The target is tritrans,polycis-undecaprenyl-diphosphate synthase (geranylgeranyl-diphosphate specific) from Caldisphaera, or possibly one domain of it.

Target sequence: MSKKIIGVGRKVIPNHIGIIPDGNRRWAKKIGIDYFTAYRQGFENLKRILDSIIDLSIYNASVYILSYENCKKRTKDELNFLFNLSREGFKYIRENKKLQKNDISVRVTGDLSIPPDFVLDEIEKTHEETKNRNNGVLNLAYCYSGEWEIEKIKRGERPVSLDLSPIDLVIRTGGVKRISGFFPLLVNYAEFYFSDILWPDFNKSELEKSIQWFSLQQRNFGV

The binder is a 65-residue minibinder with three helices.

Starting sequence: SEKMKFYMAEFAELAKILPKDFLVEHYKLNLKMTTNPEQRAYAREALRLLDEFPTNEEIVAYIES

Co-folded model of the target and the binder:
């Protein structure tokens, strides 16, 4: 059973949640701050949301951290900031006690030829230290695109997506109603929850609303 | 059903761009990894079409007809 029934009545929660945290740059414009400060706030919010996901007994998550296009097209200054923030983020994930206690492994998926060595070093430590955990997977899309993954498949390479369960619920913040590029092999069964809320403002209460909405979609189909 | 119809449209999009043999492996692995009856029904239907039609082009034409 890939889904659990929790709480009063027949509440169904997702087994594997996908998150596309969009809206950091628009949030910066909205409140009048620079993009780098907004990226850091987006990272701090990701910490809170990941904590909330585990507290809600969801142990498989795929999060779109950085697209392949952004890794290729952002300015050098922006990429330097994002790469340093990413190293900090991967270290936080590797040292996270809640992930450890719940036996959640970590996968960083994407074109890992692009990030600099100091990021790759942290990614490798994270993979090595979490590889034997068996209760769930935190899958982090980093310099990733669906097109990149498809090109690897066409060359006969095995994608990481084959090793992961299907995503049950995808949450995209920031008002854009598209999924293109986010794990096309994992999202073909997913319910899609599109929120107008910008990522830094998306909190646990909004997460719970998306899960409640998901549960209602499942009741309509008898499971 | 409308949900199955949506899922078959997603399968058709994958069939336009990925090899038939890969899709067979993909949906077989989906069956191993999920116990959700709805996801299993979708994967079984995709596998049935992959077995019934010799080419991805024929599968896509069937789904989009």
């Amino acid at each position: 059973m890939s889904k659990k029934i929790i709480g009063v009545g027949r509440k169904v929660i997702p087994n594997h949640i996908g998150i596309i945290p969009d809206g950091n740059r628009r949030w910066a414009k909205k409140i009048g701050i620079d993009y780098f400060t907004a990226y850091r706030q987006g990272f701090e919010n990701l910490k809170r949301i990941l904590d909330s996901i585990i507290d809600l007994s969801i142990y498989n998550a795929s999060v779109y951290i950085l697209s392949y296009e952004n890794c290729k097209k952002r300015t050098k200054d922006e990429l330097n900031f994002l790469f340093n923030l990413s190293r900090e983020g991967f270290k936080y994930i590797r040292e996270n006690k809640k992930l450890q206690k719940n036996d959640i492994s970590v996968r960083v998926t994407g074109d890992l030829s692009i990030p600099p060595d100091f990021v790759l070093d942290e990614i490798e430590k994270t993979h090595e230290e979490t590889k034997n955990r068996n209760n769930g997977v935190l899958n982090l899309a980093y310099c990733y695109s669906g097109e990149w993954e498809i090109e690897k498949i066409k060359r006969g390479e095995r994608p990481v997506s084959l090793d992961l369960s299907p995503i049950d619920l995808v949450i995209r913040t920031g008002g854009v109603k598209r999924i293109s590029g986010f794990f096309p092999l994992l999202v073909n069964y997913a319910e899609f929850y599109f929120s107008d809320i910008l990522w830094p403002d998306f909190n646990k209460s909004e997460l719970e609303k998306s899960i409640q909405w998901f549960s209602l979609q499942q009741r309509n189909f008898g499971v | 059903s409308e949900k199955m119809k949506f899922y078959m449209a997603e399968f058709a999009e994958l069939a336009k761009i990925l090899p038939k043999d890969f899709l067979v492996e993909h949906y077989k692995l989906n069956l191993k990894m999920t116990t959700n009856p709805e996801q299993r029904a979708y994967a079984r239907e995709a596998l049935r079409l992959l077995d019934e039609f010799p080419t991805n082009e024929e599968i896509v034409a069937y789904i989009e007809s």

The site on the target takes in helix residues I150 and I153, loop residues between R158 and P166 and between P184 and A190, strand residues E191 and F192, and Q217, Q218 and F221 near the C-terminus.

All structures and outcomes here are computed predictions, untested by experiment. Each step mutates the binder and is compared with the parent sequence, the best design up to that point.

## Step 1: A43I

Q: What does A43I, in the binder's third helix, do?

A: Predicted binding is stronger. Alanine only grazes target Y189, whereas isoleucine rests against the ring, probably filling space that a methyl group leaves empty. The mutation joins the parent sequence.

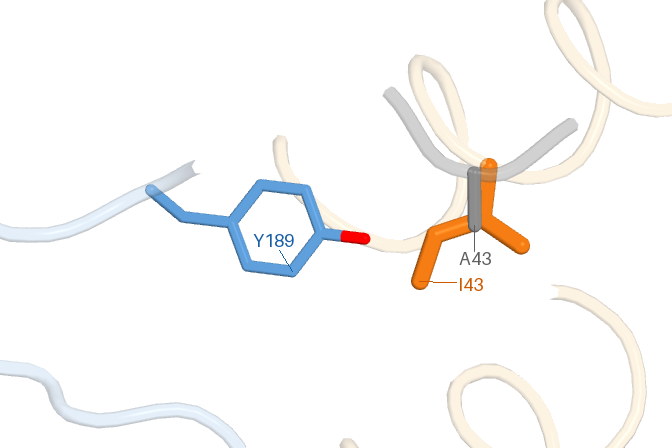
A43I beside target Y189, with the old side chain gray, the new one orange and the target blue. The close-ups each come from a single predicted structure, whose polar contacts are dashed; some don't hold up in repeat predictions, and the text doesn't count them.

## Step 2: H26W

Q: How does H26W in the second helix fare?

A: Computed binding goes down, so histidine stays. Tryptophan keeps histidine's contacts with target L162 and L185, reaches N188 and hydrogen-bonds to the L185 backbone. Elsewhere, however, binder K3 loses its salt bridge to target E191, and binder I17 leaves target I150. The bulky ring may shift the whole binder.

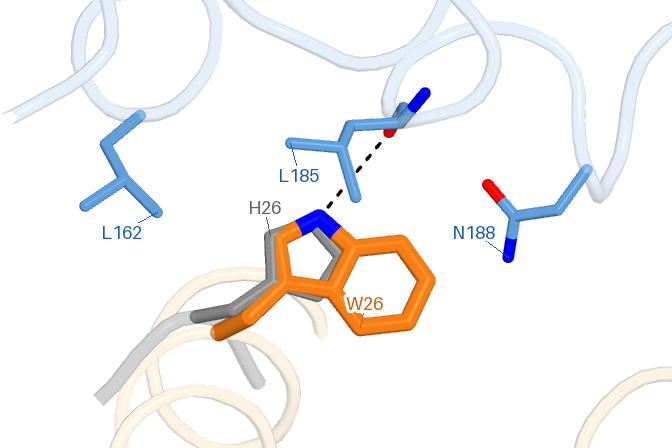
H26W with target L162, L185 and N188.

## Step 3: H26M, N30Y, I43W

Q: What happens when H26M and N30Y in the second helix accompany I43W in the third?

A: Predicted binding is far weaker, and the set is dropped. In the parent sequence, H26 touches target L162 and L185, while N30 hydrogen-bonds to target Y189 and I43 leans on it. The variant cannot be placed reliably. New aromatic rings may crowd Y189, but no single mutation can be blamed.

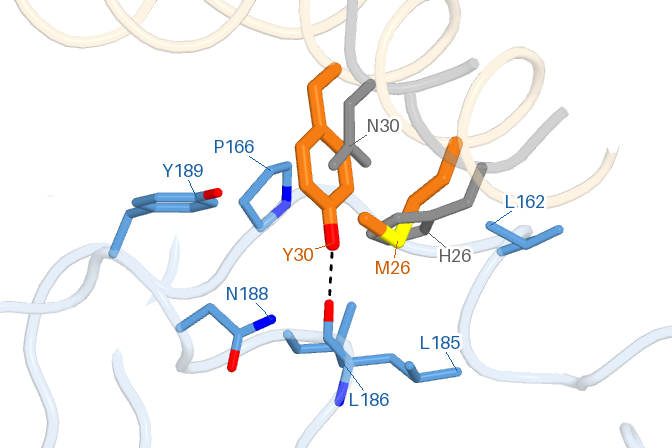
N30Y and H26M with target L162, P166, L185, L186, N188 and Y189.

## Step 4: F22L

Q: What is the effect of F22L in the second helix?

A: The variant is expected to be a much weaker binder and is set aside. Phenylalanine sits among target I153, P159, L162 and L185. With leucine, no dependable bound arrangement emerges, perhaps because the smaller side chain cannot span this hydrophobic patch.

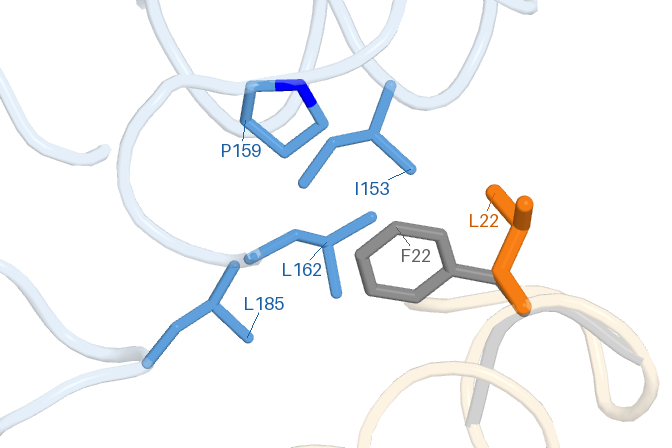
F22L, laid onto the earlier design's pose, with target I153, P159, L162 and L185.

## Step 5: K3Y, E38V, I43V

Q: What comes of K3Y in the first helix, with E38V and I43V in the third?

A: Computed binding is about the same, and the parent sequence stands. Position 3 trades its salt bridge to target E191 and contact with F221 for a faint touch on Q217. V38 keeps target F221 and adds Q218, and V43 still meets target Y189. Binder Y27, T34 and N36 gain contacts with target Y189, P166 and D168, respectively, so gains may offset losses.

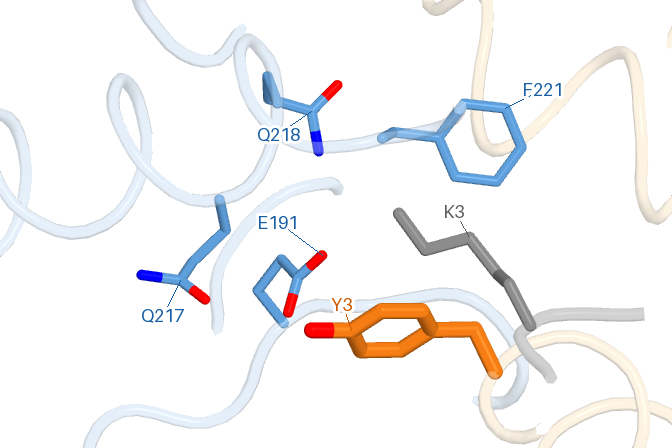
K3Y with target E191, Q217, Q218 and F221.

## Step 6: E10K, T34V

Q: How does the design respond to E10K in the first helix and T34V in the loop after the second?

A: Computed binding goes up sharply, and both mutations are kept. Lysine lies against target N188, which glutamate hardly reaches. Valine settles onto target P166 and Y189, where threonine has no lasting contact, plausibly because a nonpolar side chain suits those rings. Binder H26 also gains a hydrogen bond to target N188, and binder N30 rests against Y189. The credit belongs to the pair.

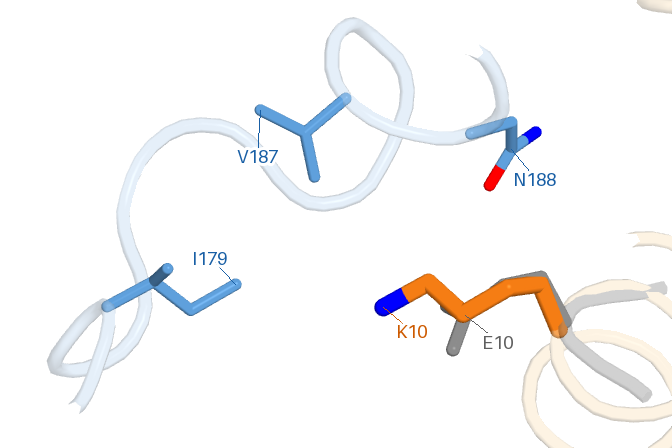
E10K with target I179, V187 and N188.

## Step 7: L18F, N30H, M33L

Q: What about L18F in the loop after the first helix, with N30H and M33L in the second helix?

A: Predicted binding is much weaker, so none is retained. In the parent sequence, L18 covers target I150 and I153, N30 hydrogen-bonds to target Y189, and M33 lies along target L164, S165 and P166. The variant has no trustworthy placement, so its contacts cannot show which change matters.

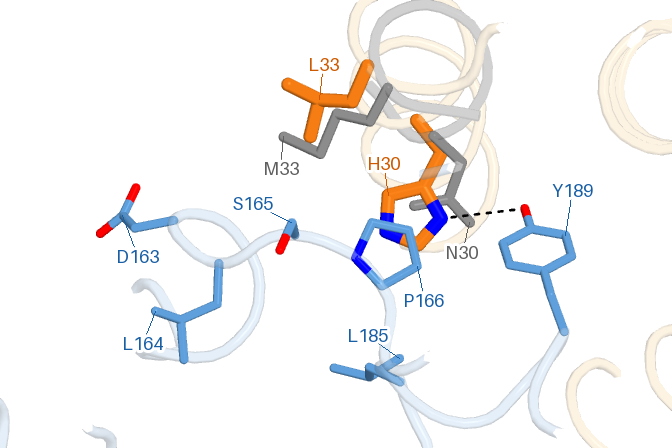
M33L and N30H with target D163, L164, S165, P166, L185 and Y189.

## Step 8: H26F

Q: What does H26F do in the second helix?

A: Predicted binding is essentially unchanged, and histidine remains. Phenylalanine keeps the contact with target L185, gives up the hydrogen bond to N188 and picks up L162. The added hydrophobic contact may compensate for the lost polar one.

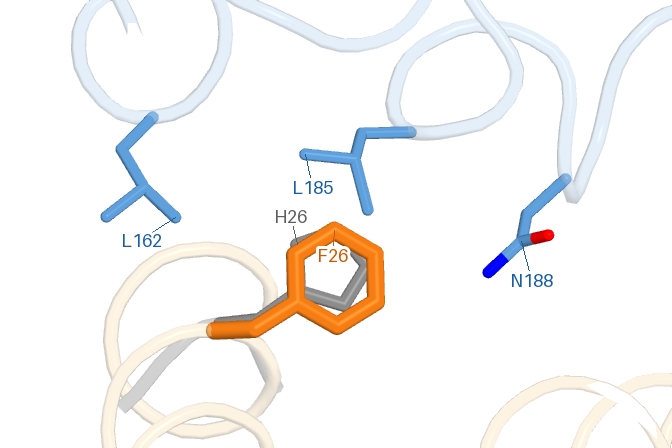
H26F with target L162, L185 and N188.

## Step 9: K10Q, E38Q, I43L

Q: How do K10Q in the first helix and E38Q and I43L in the third fare together?

A: Computed binding goes down steeply, and the set is discarded. Q10 largely lets go of target N188, although Q38 hydrogen-bonds to the target F221 backbone and L43 still meets target Y189. Binder H26 switches its hydrogen bond from N188 to the target L185 backbone, while binder N30 and M33 lose their packing against target Y189 and P166. The grip on the target's loops seems to loosen, but no mutation is isolated.

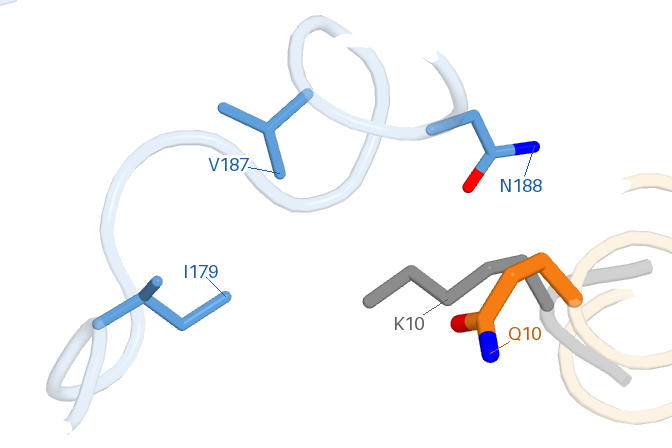
K10Q with target I179, V187 and N188.

## Step 10: F22L

Q: What does F22L do now that the parent sequence carries K10 and V34?

A: Predicted binding is again far weaker, and F22 stays. Leucine reaches target P159 and L162 but misses I153 and L185, and binder L18 slips off target I150. This supports the idea that the patch needs the breadth of a ring.

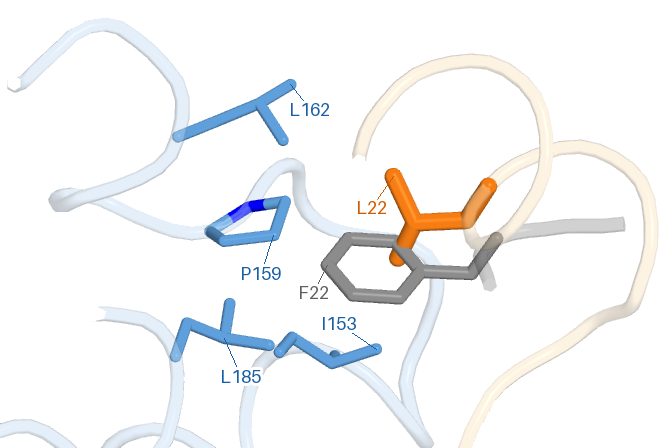
F22L with target I153, P159, L162 and L185.

## Step 11: Y42F

Q: What follows from Y42F, which removes a hydroxyl in the third helix?

A: The variant is expected to be a stronger binder and becomes the parent sequence. Either ring lies against target Y189, and binder E25 gains contact with target L162. A less polar ring may suit this spot, though the contacts do not clearly explain the gain.

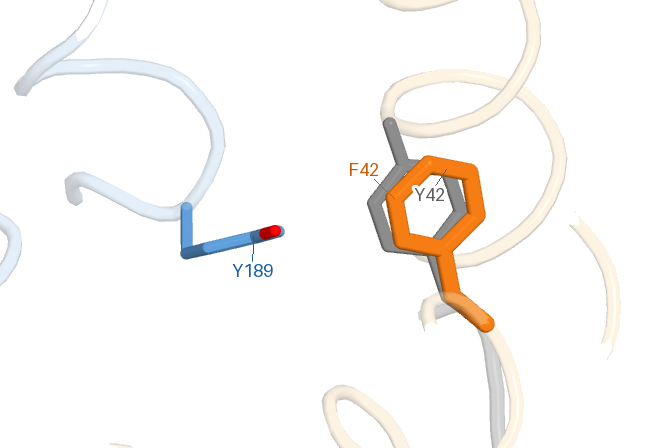
Y42F beside target Y189.

## Step 12: Q39M

Q: How does Q39M, a turn earlier in that helix, turn out?

A: Predicted binding is weaker, so glutamine is retained. Both side chains touch target Y189, and binder L14 even gains contact with target L185. The contacts leave the decline unexplained.

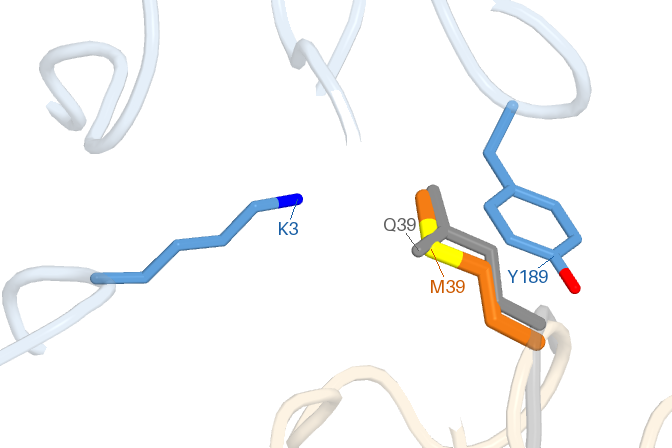
Q39M with the target's K3 and Y189.

## Step 13: I43K

Q: What is the result of I43K in the third helix?

A: Computed binding falls a long way, and isoleucine stays. Lysine only brushes target P166 and Y189. Binder N30 loses its hydrogen bond and packing with Y189, and binder M33 leaves P166, although binder K10 and L14 gain contacts. A charged, flexible side chain probably fits poorly where isoleucine offers Y189 a compact nonpolar surface.

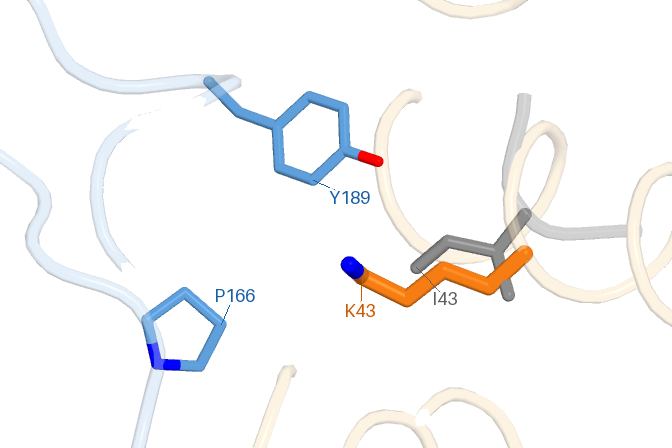
I43K with target P166 and Y189.

## Step 14: H26S

Q: What happens with H26S in the second helix?

A: This is expected to be a weaker binder and is not carried forward. Histidine touches target L162 and L185 and hydrogen-bonds to N188, whereas serine scarcely reaches L162. Binder E25 also loses L162. Serine appears too short to bridge these loops.

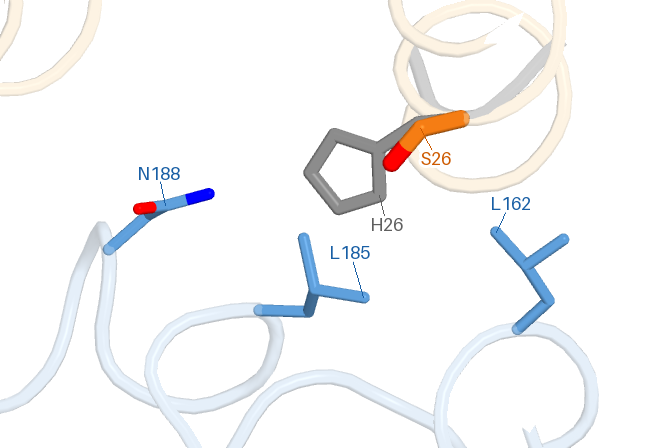
H26S with target L162, L185 and N188.

## Step 15: F6S, F22Q

Q: What do F6S in the first helix and F22Q in the second do together?

A: Predicted binding is far weaker, and neither is kept. Position 6 loses target F192. Q22 only skims target I153, E157 and P159, leaving L162 and L185, and binder L18 loses target I150. Given the F22L results, losing that ring probably contributes, but the share due to F6S is unknown.

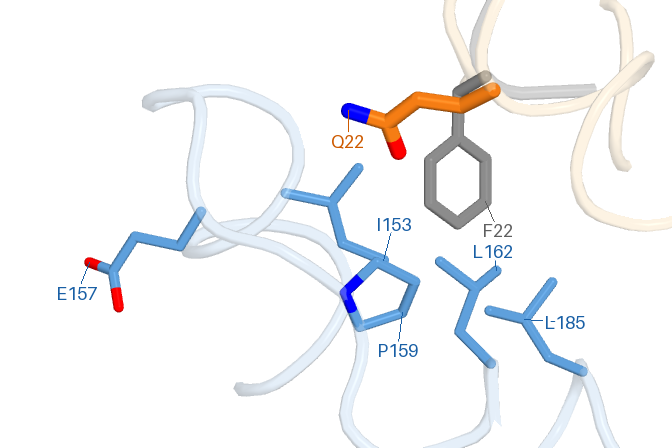
F22Q with target I153, E157, P159, L162 and L185.

## Step 16: F42L

Q: How does F42L in the third helix compare?

A: Computed binding goes down markedly, so F42 remains. Leucine still touches target Y189, but binder N30 loses its hold on that residue, hydrogen bond included, and binder M33 loses target P166. A ring at position 42, whether tyrosine or phenylalanine, may help keep this cluster aligned.

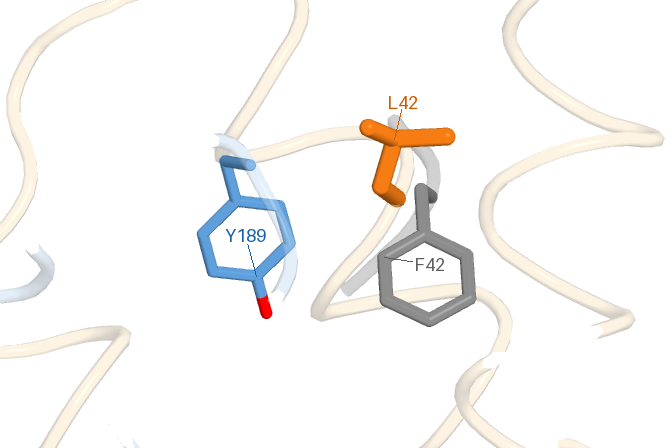
F42L beside target Y189.

## Step 17: F6R, A12K, M33R

Q: What comes of F6R and A12K in the first helix, with M33R in the second?

A: Predicted binding is stronger, and all three are kept. R6 exchanges contact with target F192 for a hydrogen bond to the A190 backbone. R33 keeps methionine's contacts with target L164, S165 and P166, adds D163, and hydrogen-bonds to the L162 and L164 backbone. Position 12 makes no lasting contact either way. Binder K10 gains target P184 and N188, and binder L14 gains target L185, while binder H26 loses L162. Arginine's reach and hydrogen-bond donors may suit exposed loop backbone, though the individual effects are not separated.

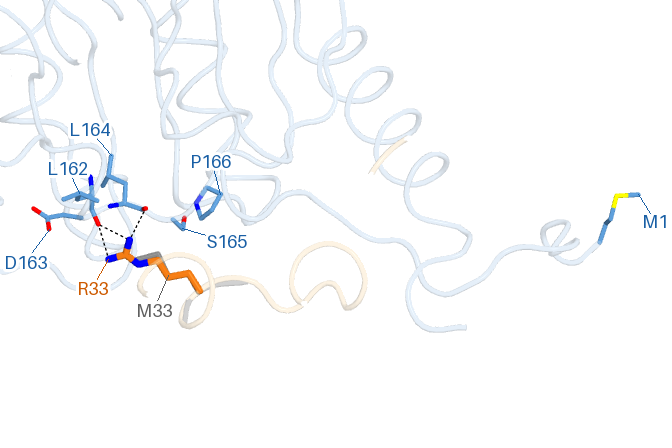
M33R with target M1, L162, D163, L164, S165 and P166.

## The resulting design

The best design overall comes from step 17. It carries F6R, E10K, A12K, M33R, T34V, Y42F and A43I, and is predicted to bind far more strongly than the start, with a confidently modelled interface.

Final sequence: SEKMKRYMAKFKELAKILPKDFLVEHYKLNLKRVTNPEQRAFIREALRLLDEFPTNEEIVAYIES

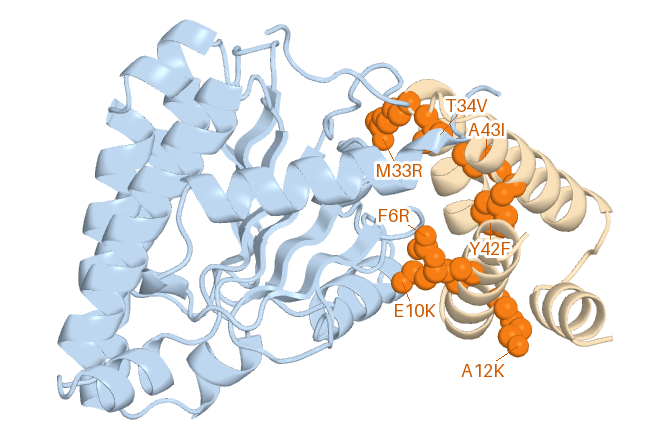
The final complex, with the target pale blue, the binder pale orange and side chains that differ from the start as orange spheres.

## What this target wants

The predictions favor two hydrophobic anchors. One is binder F22, spanning target I153, P159, L162 and L185, with binder L18 alongside. The other surrounds target Y189, where the binder does best with phenylalanine at 42 and isoleucine at 43, accompanied by V34, Q39 and a hydrogen bond from N30.

Between the anchors, binder position 26 favors a medium-sized ring, histidine or phenylalanine. Long, basic side chains at binder positions 6, 10 and 33 hydrogen-bond to the target's loop backbone, although their benefit, like that of V34, is seen only in combinations.

The predictions argue against leucine at 22 or 42, lysine at 43, tryptophan or serine at 26, and methionine at 39. They also favor judging the interface as a whole, since a side chain can keep or add contacts of its own while others are lost.